# Redesigning a minibinder for a phage tail terminator protein

The target is a phage tail terminator family protein from Paenibacillus.

Target sequence: MPQVNFNDVRYAVHAALDAAFPDIEIMGEEIKQGLTPPCFFVRFLESEHMRLIGRRYMRYHPMVIRYYAVDQTNESMYRMAEDLTRILEWISISGALAKGTGIRFEIVDGVLHFFVEYNFHVIKTKEPETKMNHIKQEGRLK

Starting binder sequence: DHFKVLFNAEYVAELTDKNGEKGVLLRYFDPDEIRFRFAPEDDPEDGEDLEEVTPEEAEEALKAAAQ

The structures here are computed rather than measured, so read every effect on binding as a prediction.

1. Carrying Leu6Ile + Pro31Asp, the binder is predicted to bind about as well as the baseline, our starting design. Position 6, in the binder's first strand, keeps its backbone pairing and packing with target His121. Isoleucine also reaches target Ile123, while binder Asp46 loses that contact. Loop position 31 only grazes target Trp90 either way. Neither substitution is kept.

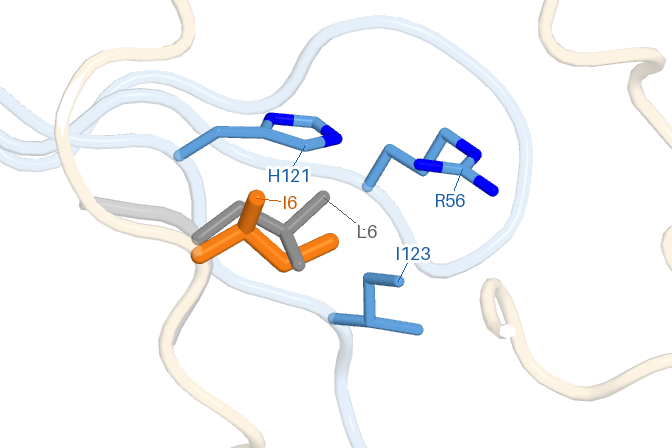
Leu6Ile near target Arg56, His121 and Ile123, with the old side chain gray, the new one orange and target residues blue. Throughout, dashed lines are the polar contacts of just the one model drawn; the text goes by what most predictions agree on, which may be fewer bonds.

2. With Phe29Tyr + Glu41Asp in place, predicted binding stays level. Tyr29, in the second strand, adds target Trp90 to its contact with Lys99, and the loop residue Asp41 gains a hydrogen bond to the backbone of target Gly54. Binder Asn8 loses its hold on Trp90 and Lys99, which may cancel the gains. The baseline stays.

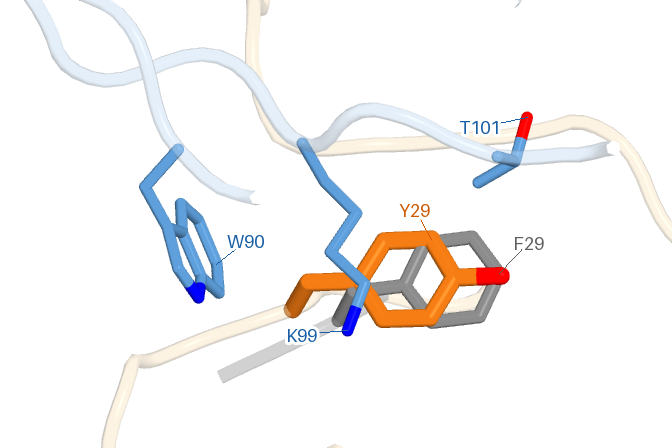
Phe29Tyr with target Trp90, Lys99 and Thr101.

3. Upon His2Leu + Glu41Ile, the modelled complex forms about as readily, and the baseline stands. Position 2 bonds to target Thr125 through its backbone, which leucine supplies as well as histidine does. Ile41 rests against target Ile53 just as glutamate did, so this contact seems not to need a charge.

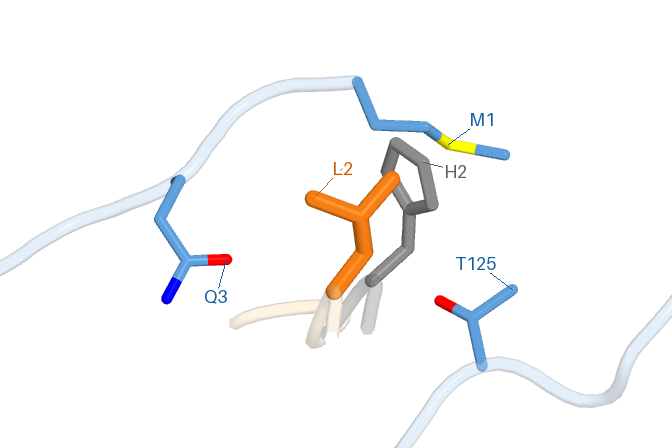
His2Leu with target Met1, Gln3 and Thr125.

4. Engagement of the target by the Glu10Ser + Phe29Tyr mutant is predicted to persist unchanged. Glu10, in the first strand, only skims the target, so serine has little to lose. Tyr29 now lies against target Lys99 and Thr101, and binder Asn8 again lets go of target Trp90 and Lys99. Both substitutions are dropped.

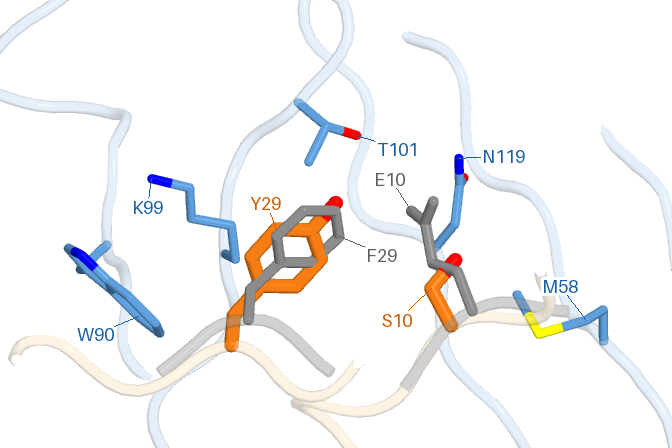
Phe29Tyr and Glu10Ser with target Met58, Trp90, Lys99, Thr101 and Asn119.

5. Checked in silico, Phe7Trp + Glu10Leu + Glu41Gln looks like a wash. Trp7 occupies phenylalanine's hydrophobic site among target Val4, Ile93, Ala96 and Phe120, and extends to Ala98. Leu10 settles against target Asn119, and Gln41 stays on target Ile53. Binder Val5 slips off target Val122, however, and the added bulk earns no place in the baseline.

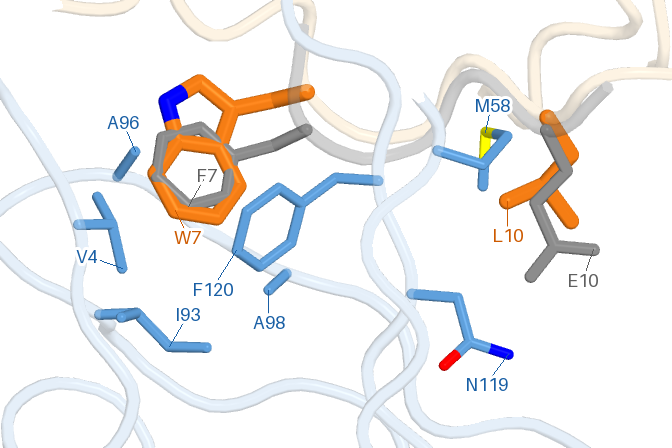
Phe7Trp and Glu10Leu with target Val4, Met58, Ile93, Ala96, Ala98, Asn119 and Phe120.

6. Carrying Lys4Asn + Glu14Met + Phe29Val, the binder is expected to be no different from the baseline, which remains. Asn4 preserves the backbone pairing with target Ile123 and touches target Met1. Met14 takes over glutamate's packing on target Ile53. The small Val29 hardly reaches target Lys99, yet the combination tolerates that loss.

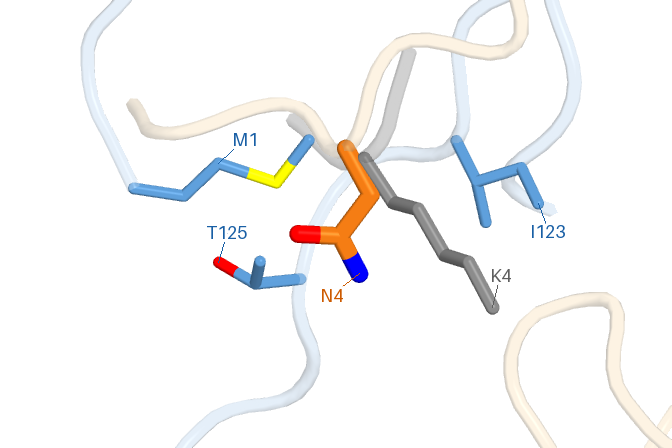
Lys4Asn with target Met1, Ile123 and Thr125.

7. With His2Asn + Asp46Gln in place, computed binding holds level, so neither is adopted. Position 2 again keeps its backbone bonds to target Thr125. Neutral Gln46 gives up the loop's salt bridge to target Arg55 and its packing on Ile123. New contacts may compensate, including binder Lys4 on target Ile123 and the backbone of binder Pro40 with target Arg56.

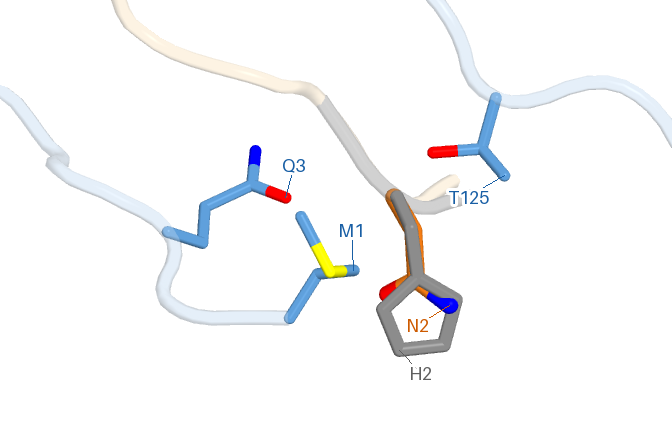
His2Asn with target Met1, Gln3 and Thr125.

8. Upon Lys4Ile + Asn8Ile, the complex is predicted to form as readily as before. Ile4 adds packing on target Met1 and Thr125. Ile8 trades hydrogen bonds to the backbone of target Leu97 and Lys99 for packing on Ala98 and Phe120. The strand also realigns: binder Phe7 leaves its hydrophobic site to pair with target His121, and binder Ala9 pairs with target Asn119. The baseline is unchanged.

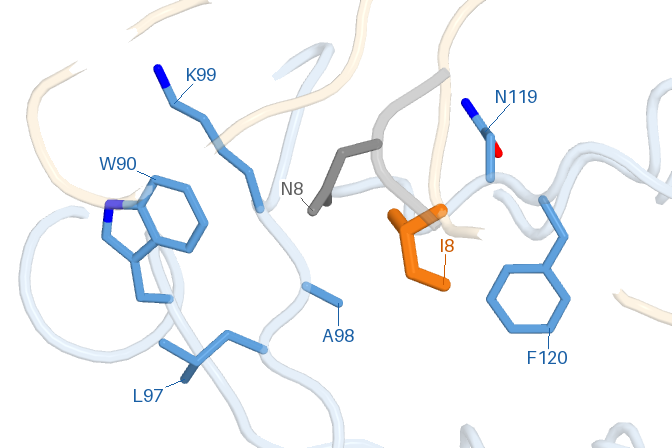
Asn8Ile with target Trp90, Leu97, Ala98, Lys99, Asn119 and Phe120.

9. Engagement by the Lys4Met + Tyr11Glu mutant is predicted to wane, and it is rejected. The model cannot place this binder reliably, so there are no new contacts to read. Position 4 has already accepted asparagine and isoleucine, making Glu11 the likelier cause. It puts a charge where the first strand's tyrosine covered the hydrophobic target residues Met50, Leu52 and Met58.

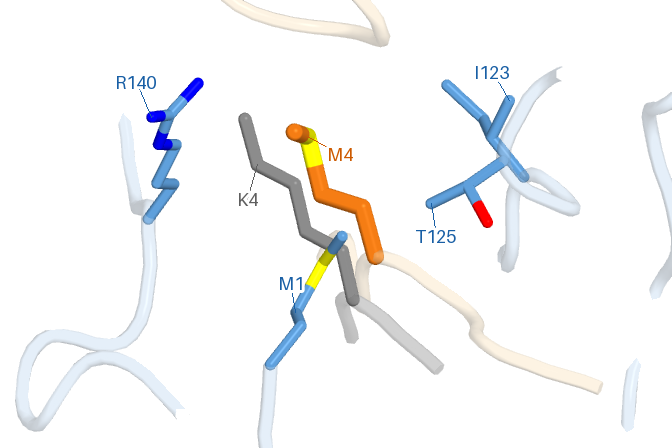
Lys4Met with target Met1, Ile123, Thr125 and Arg140.

10. Checked in silico, Lys22Arg + Asp30Glu looks like a large upgrade and becomes the baseline. Both lie in the second strand and conserve charge. Arg22 packs against target Ile53, which lysine only brushed, while Glu30 remains marginal at target Trp90. Binder Phe7 leaves its hydrophobic site to pair with target His121, and binder Asn8 bonds to the backbone of target Asn119. A similar realignment brought no gain in mutant 8, so these contacts only partly explain the result.

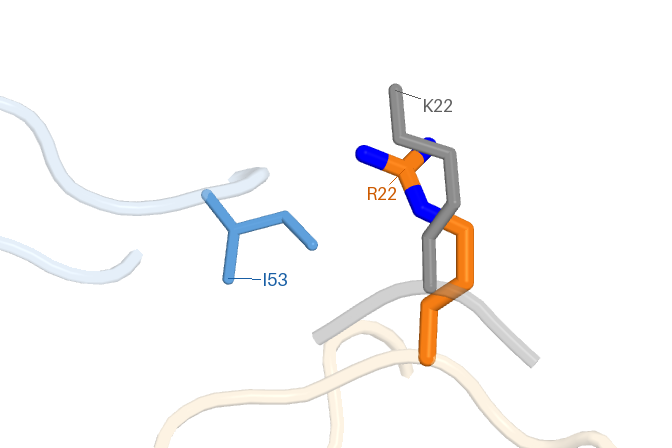
Lys22Arg with target Ile53.

11. Carrying Phe7Gly + Asp17Asn + Asp49Ser, the binder is predicted to be stronger than the baseline, and replaces it. Gly7 keeps the backbone pairing with target His121, and binder Tyr28 now hydrogen-bonds to that histidine, perhaps using room the phenyl ring vacated. Binder Val5 also gains target Met1. Positions 17 and 49 make no lasting target contact, but both shed a negative charge, so glycine cannot take sole credit.

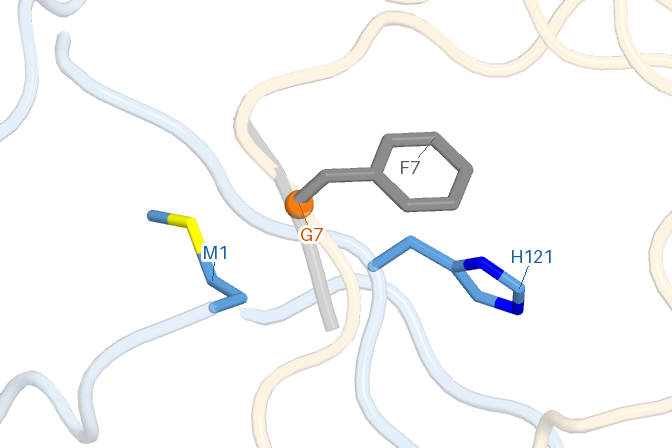
Phe7Gly with target Met1 and His121.

12. With Ala9Glu + Glu14Asp + Arg22Asn in place, predicted binding falls, and the mutant is discarded. Glu9 forms a hydrogen bond to target His121, but binder Tyr28 loses its own. The shorter Asp14 and Asn22 both pull back from target Ile53. Long polar side chains can cover a hydrophobic residue with their carbon stems, and losing that cover plausibly contributes.

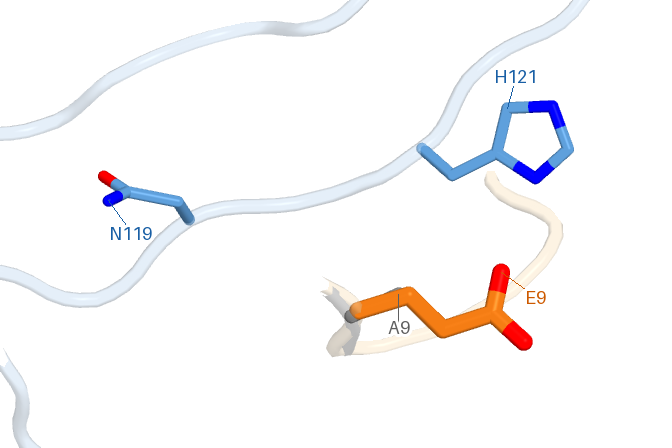
Ala9Glu with target Asn119 and His121.

13. Upon Lys4Tyr + Tyr11Gln + Glu41Ser, the modelled complex forms far less readily, so the baseline stays. Tyr4 shifts its packing from target Ile123 to Thr125, and Ser41 still meets target Ile53. Gln11 merely skims the target's Met50, Leu52 and Met58 patch, while binder Glu14, Arg22 and Val24 lose contacts with target Ile53 or Leu52. The missing Tyr11 ring may loosen this whole region.

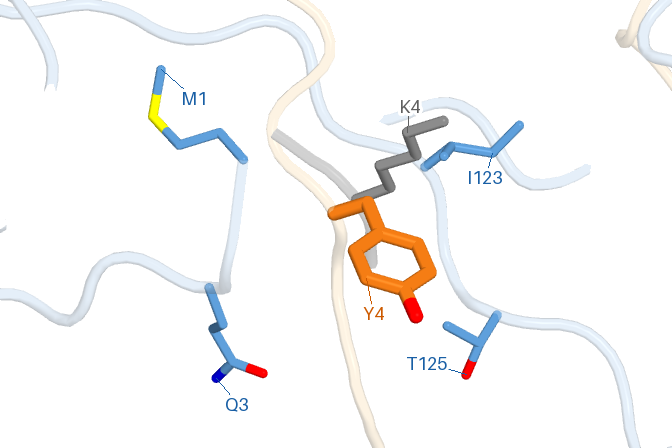
Lys4Tyr with target Met1, Gln3, Ile123 and Thr125.

14. Engagement by the Tyr11Leu + Pro40Tyr mutant wanes in the prediction, and it is set aside. Leu11 keeps target Leu52 but misses Met50 and Met58, suggesting that hydrophobic character cannot replace a broad ring. In the third strand, Tyr40 loses proline's backbone bond to target Arg56, although binder Gly47 picks one up. Either substitution could contribute.

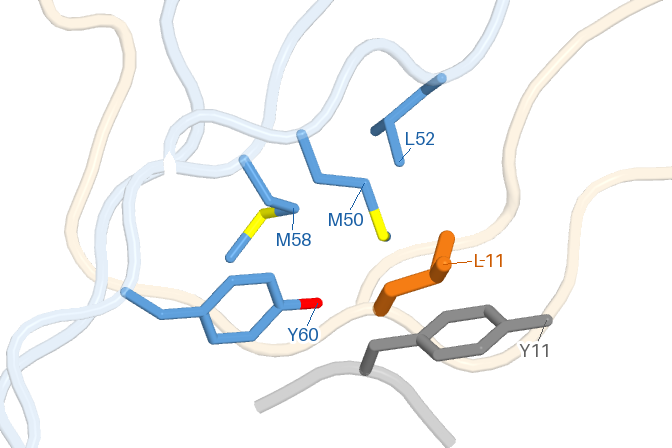
Tyr11Leu with target Met50, Leu52, Met58 and Tyr60.

15. Checked in silico, Asn8Phe + Ala9Asn + Tyr28Leu looks like a large downgrade and is not kept. Phe8 reaches into the hydrophobic site around target Ile93 and Ala96 but forfeits asparagine's bonds to the backbone of target Lys99 and Asn119. Asn9 loses its pairing with Asn119, and Leu28 has no hydroxyl to offer target His121. The extra packing apparently cannot repay these polar losses.

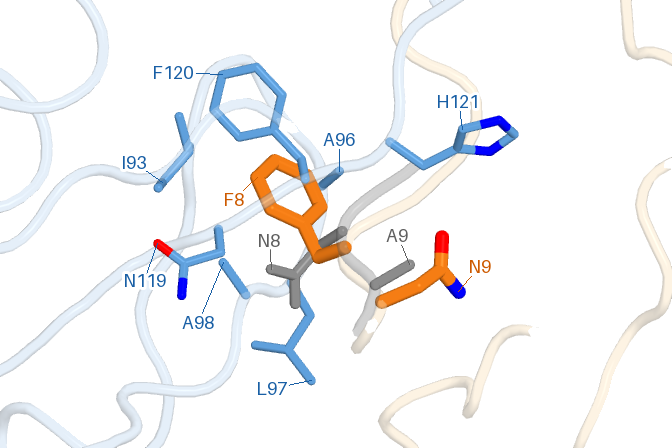
Asn8Phe and Ala9Asn with target Ile93, Ala96, Leu97, Ala98, Asn119, Phe120 and His121.

16. Carrying Lys4Thr + Asn8Leu, the binder is expected to be far weaker than the baseline, which stands. Thr4 keeps its backbone pairing with target Ile123 but no longer packs on it. Leu8 contacts target Ala98, Tyr118 and Phe120, without asparagine's hydrogen bonds. Isoleucine was tolerated at position 8 in mutant 8, so if those bonds are the reason, their importance probably depends on the surrounding sequence.

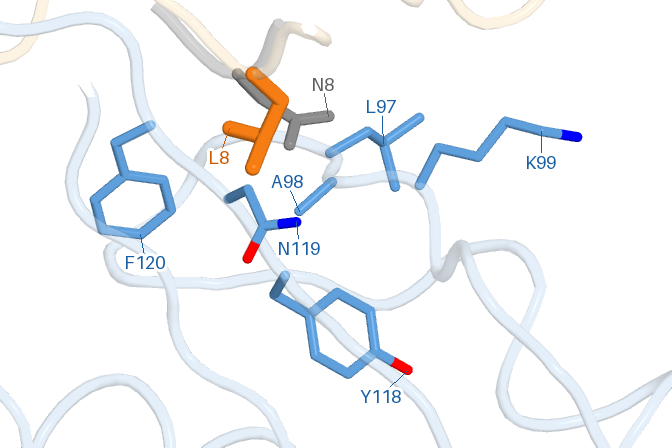
Asn8Leu with target Leu97, Ala98, Lys99, Tyr118, Asn119 and Phe120.

17. With Phe36Tyr + Leu50Ile in place, predicted binding rises, making this the new baseline. Position 36, in the third strand, has no stable target contact before or after. Loop position 50 only brushes target Arg56 and His121 with either side chain. The contacts do not explain the gain, though an effect on the binder's own fold is possible.

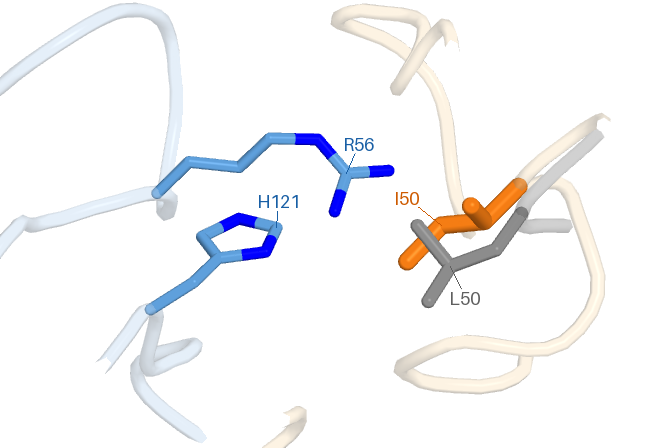
Leu50Ile with target Arg56 and His121.

18. Upon Gly7Tyr + Pro44Glu, the complex is predicted to form less readily, and both are dropped. Tyr7 packs on target His121 and hydrogen-bonds to it, but binder Tyr28 loses its bond there and binder Val5 leaves target Met1. This reverses the contact gains of mutant 11, consistent with a ring crowding the site. Glu44 stays peripheral, though losing proline may also loosen its loop.

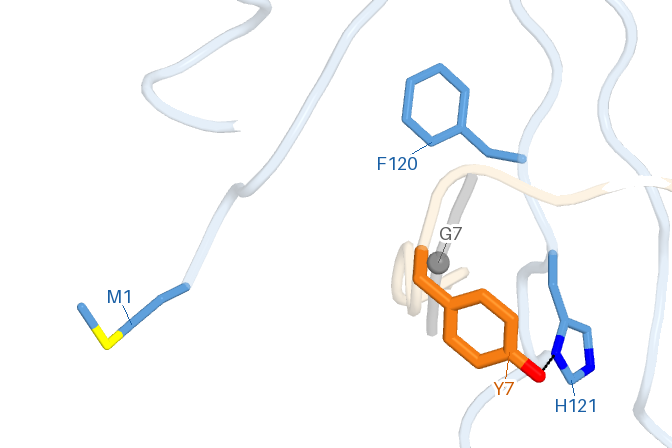
Gly7Tyr with target Met1, Phe120 and His121.

19. Engagement by the Phe29Leu + Ala39Lys mutant is predicted to wane, leaving the baseline in place. Leu29 keeps target Lys99 but loses Trp90 and Thr101. Lys39, in the third strand, puts a positive charge beside target Arg56, and binder Asp43 loses contacts with target Arg55, Arg56 and Ile123. Since an earlier baseline tolerated valine at position 29, the disturbed loop may be the greater cost.

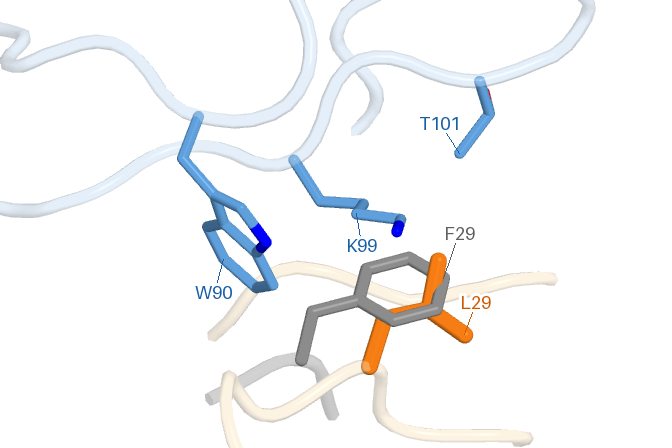
Phe29Leu with target Trp90, Lys99 and Thr101.

The best design overall is mutant 17, which carries Phe7Gly + Asp17Asn + Lys22Arg + Asp30Glu + Phe36Tyr + Asp49Ser + Leu50Ile. It is predicted to bind far better than the start, with a confidently modelled interface.

Final binder sequence: DHFKVLGNAEYVAELTNKNGERGVLLRYFEPDEIRYRFAPEDDPEDGESIEEVTPEEAEEALKAAAQ

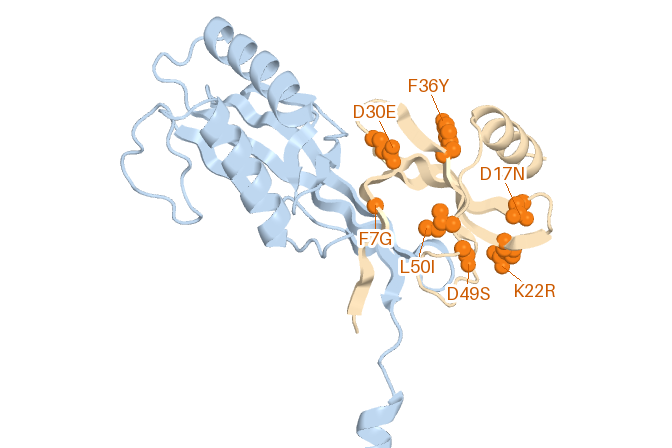
The whole final complex, with the target pale blue, the binder pale orange and side chains that differ from the start shown as orange spheres.

What does this target want from a binder? The predictions favor a first strand whose backbone pairs with target Asn119, His121, Ile123 and Thr125. Along it, binder Phe3 and Val5 supply hydrophobic packing around target Val122, while position 2 accepts varied side chains. In the final arrangement, the models prefer glycine at 7, asparagine at 8 to bond with the target backbone, and alanine at 9, with Tyr28 reaching target His121.

They also favor a broad aromatic ring at binder position 11, over target Met50, Leu52 and Met58, and long side chains at 14 and 22 to cover target Ile53. Binder Phe29 spans target Trp90, Lys99 and Thr101, and the acidic Asp43 and Asp46 complement target Arg56 and Arg55, although Asp46 proved replaceable early on.

The predictions argue against replacing Tyr11 with a smaller or polar residue, shortening the side chains around target Ile53, adding hydrophobic bulk at 7 or 8 in the final arrangement, or placing a positive charge beside target Arg56. Every mutant combines substitutions, so each of these preferences is an inference.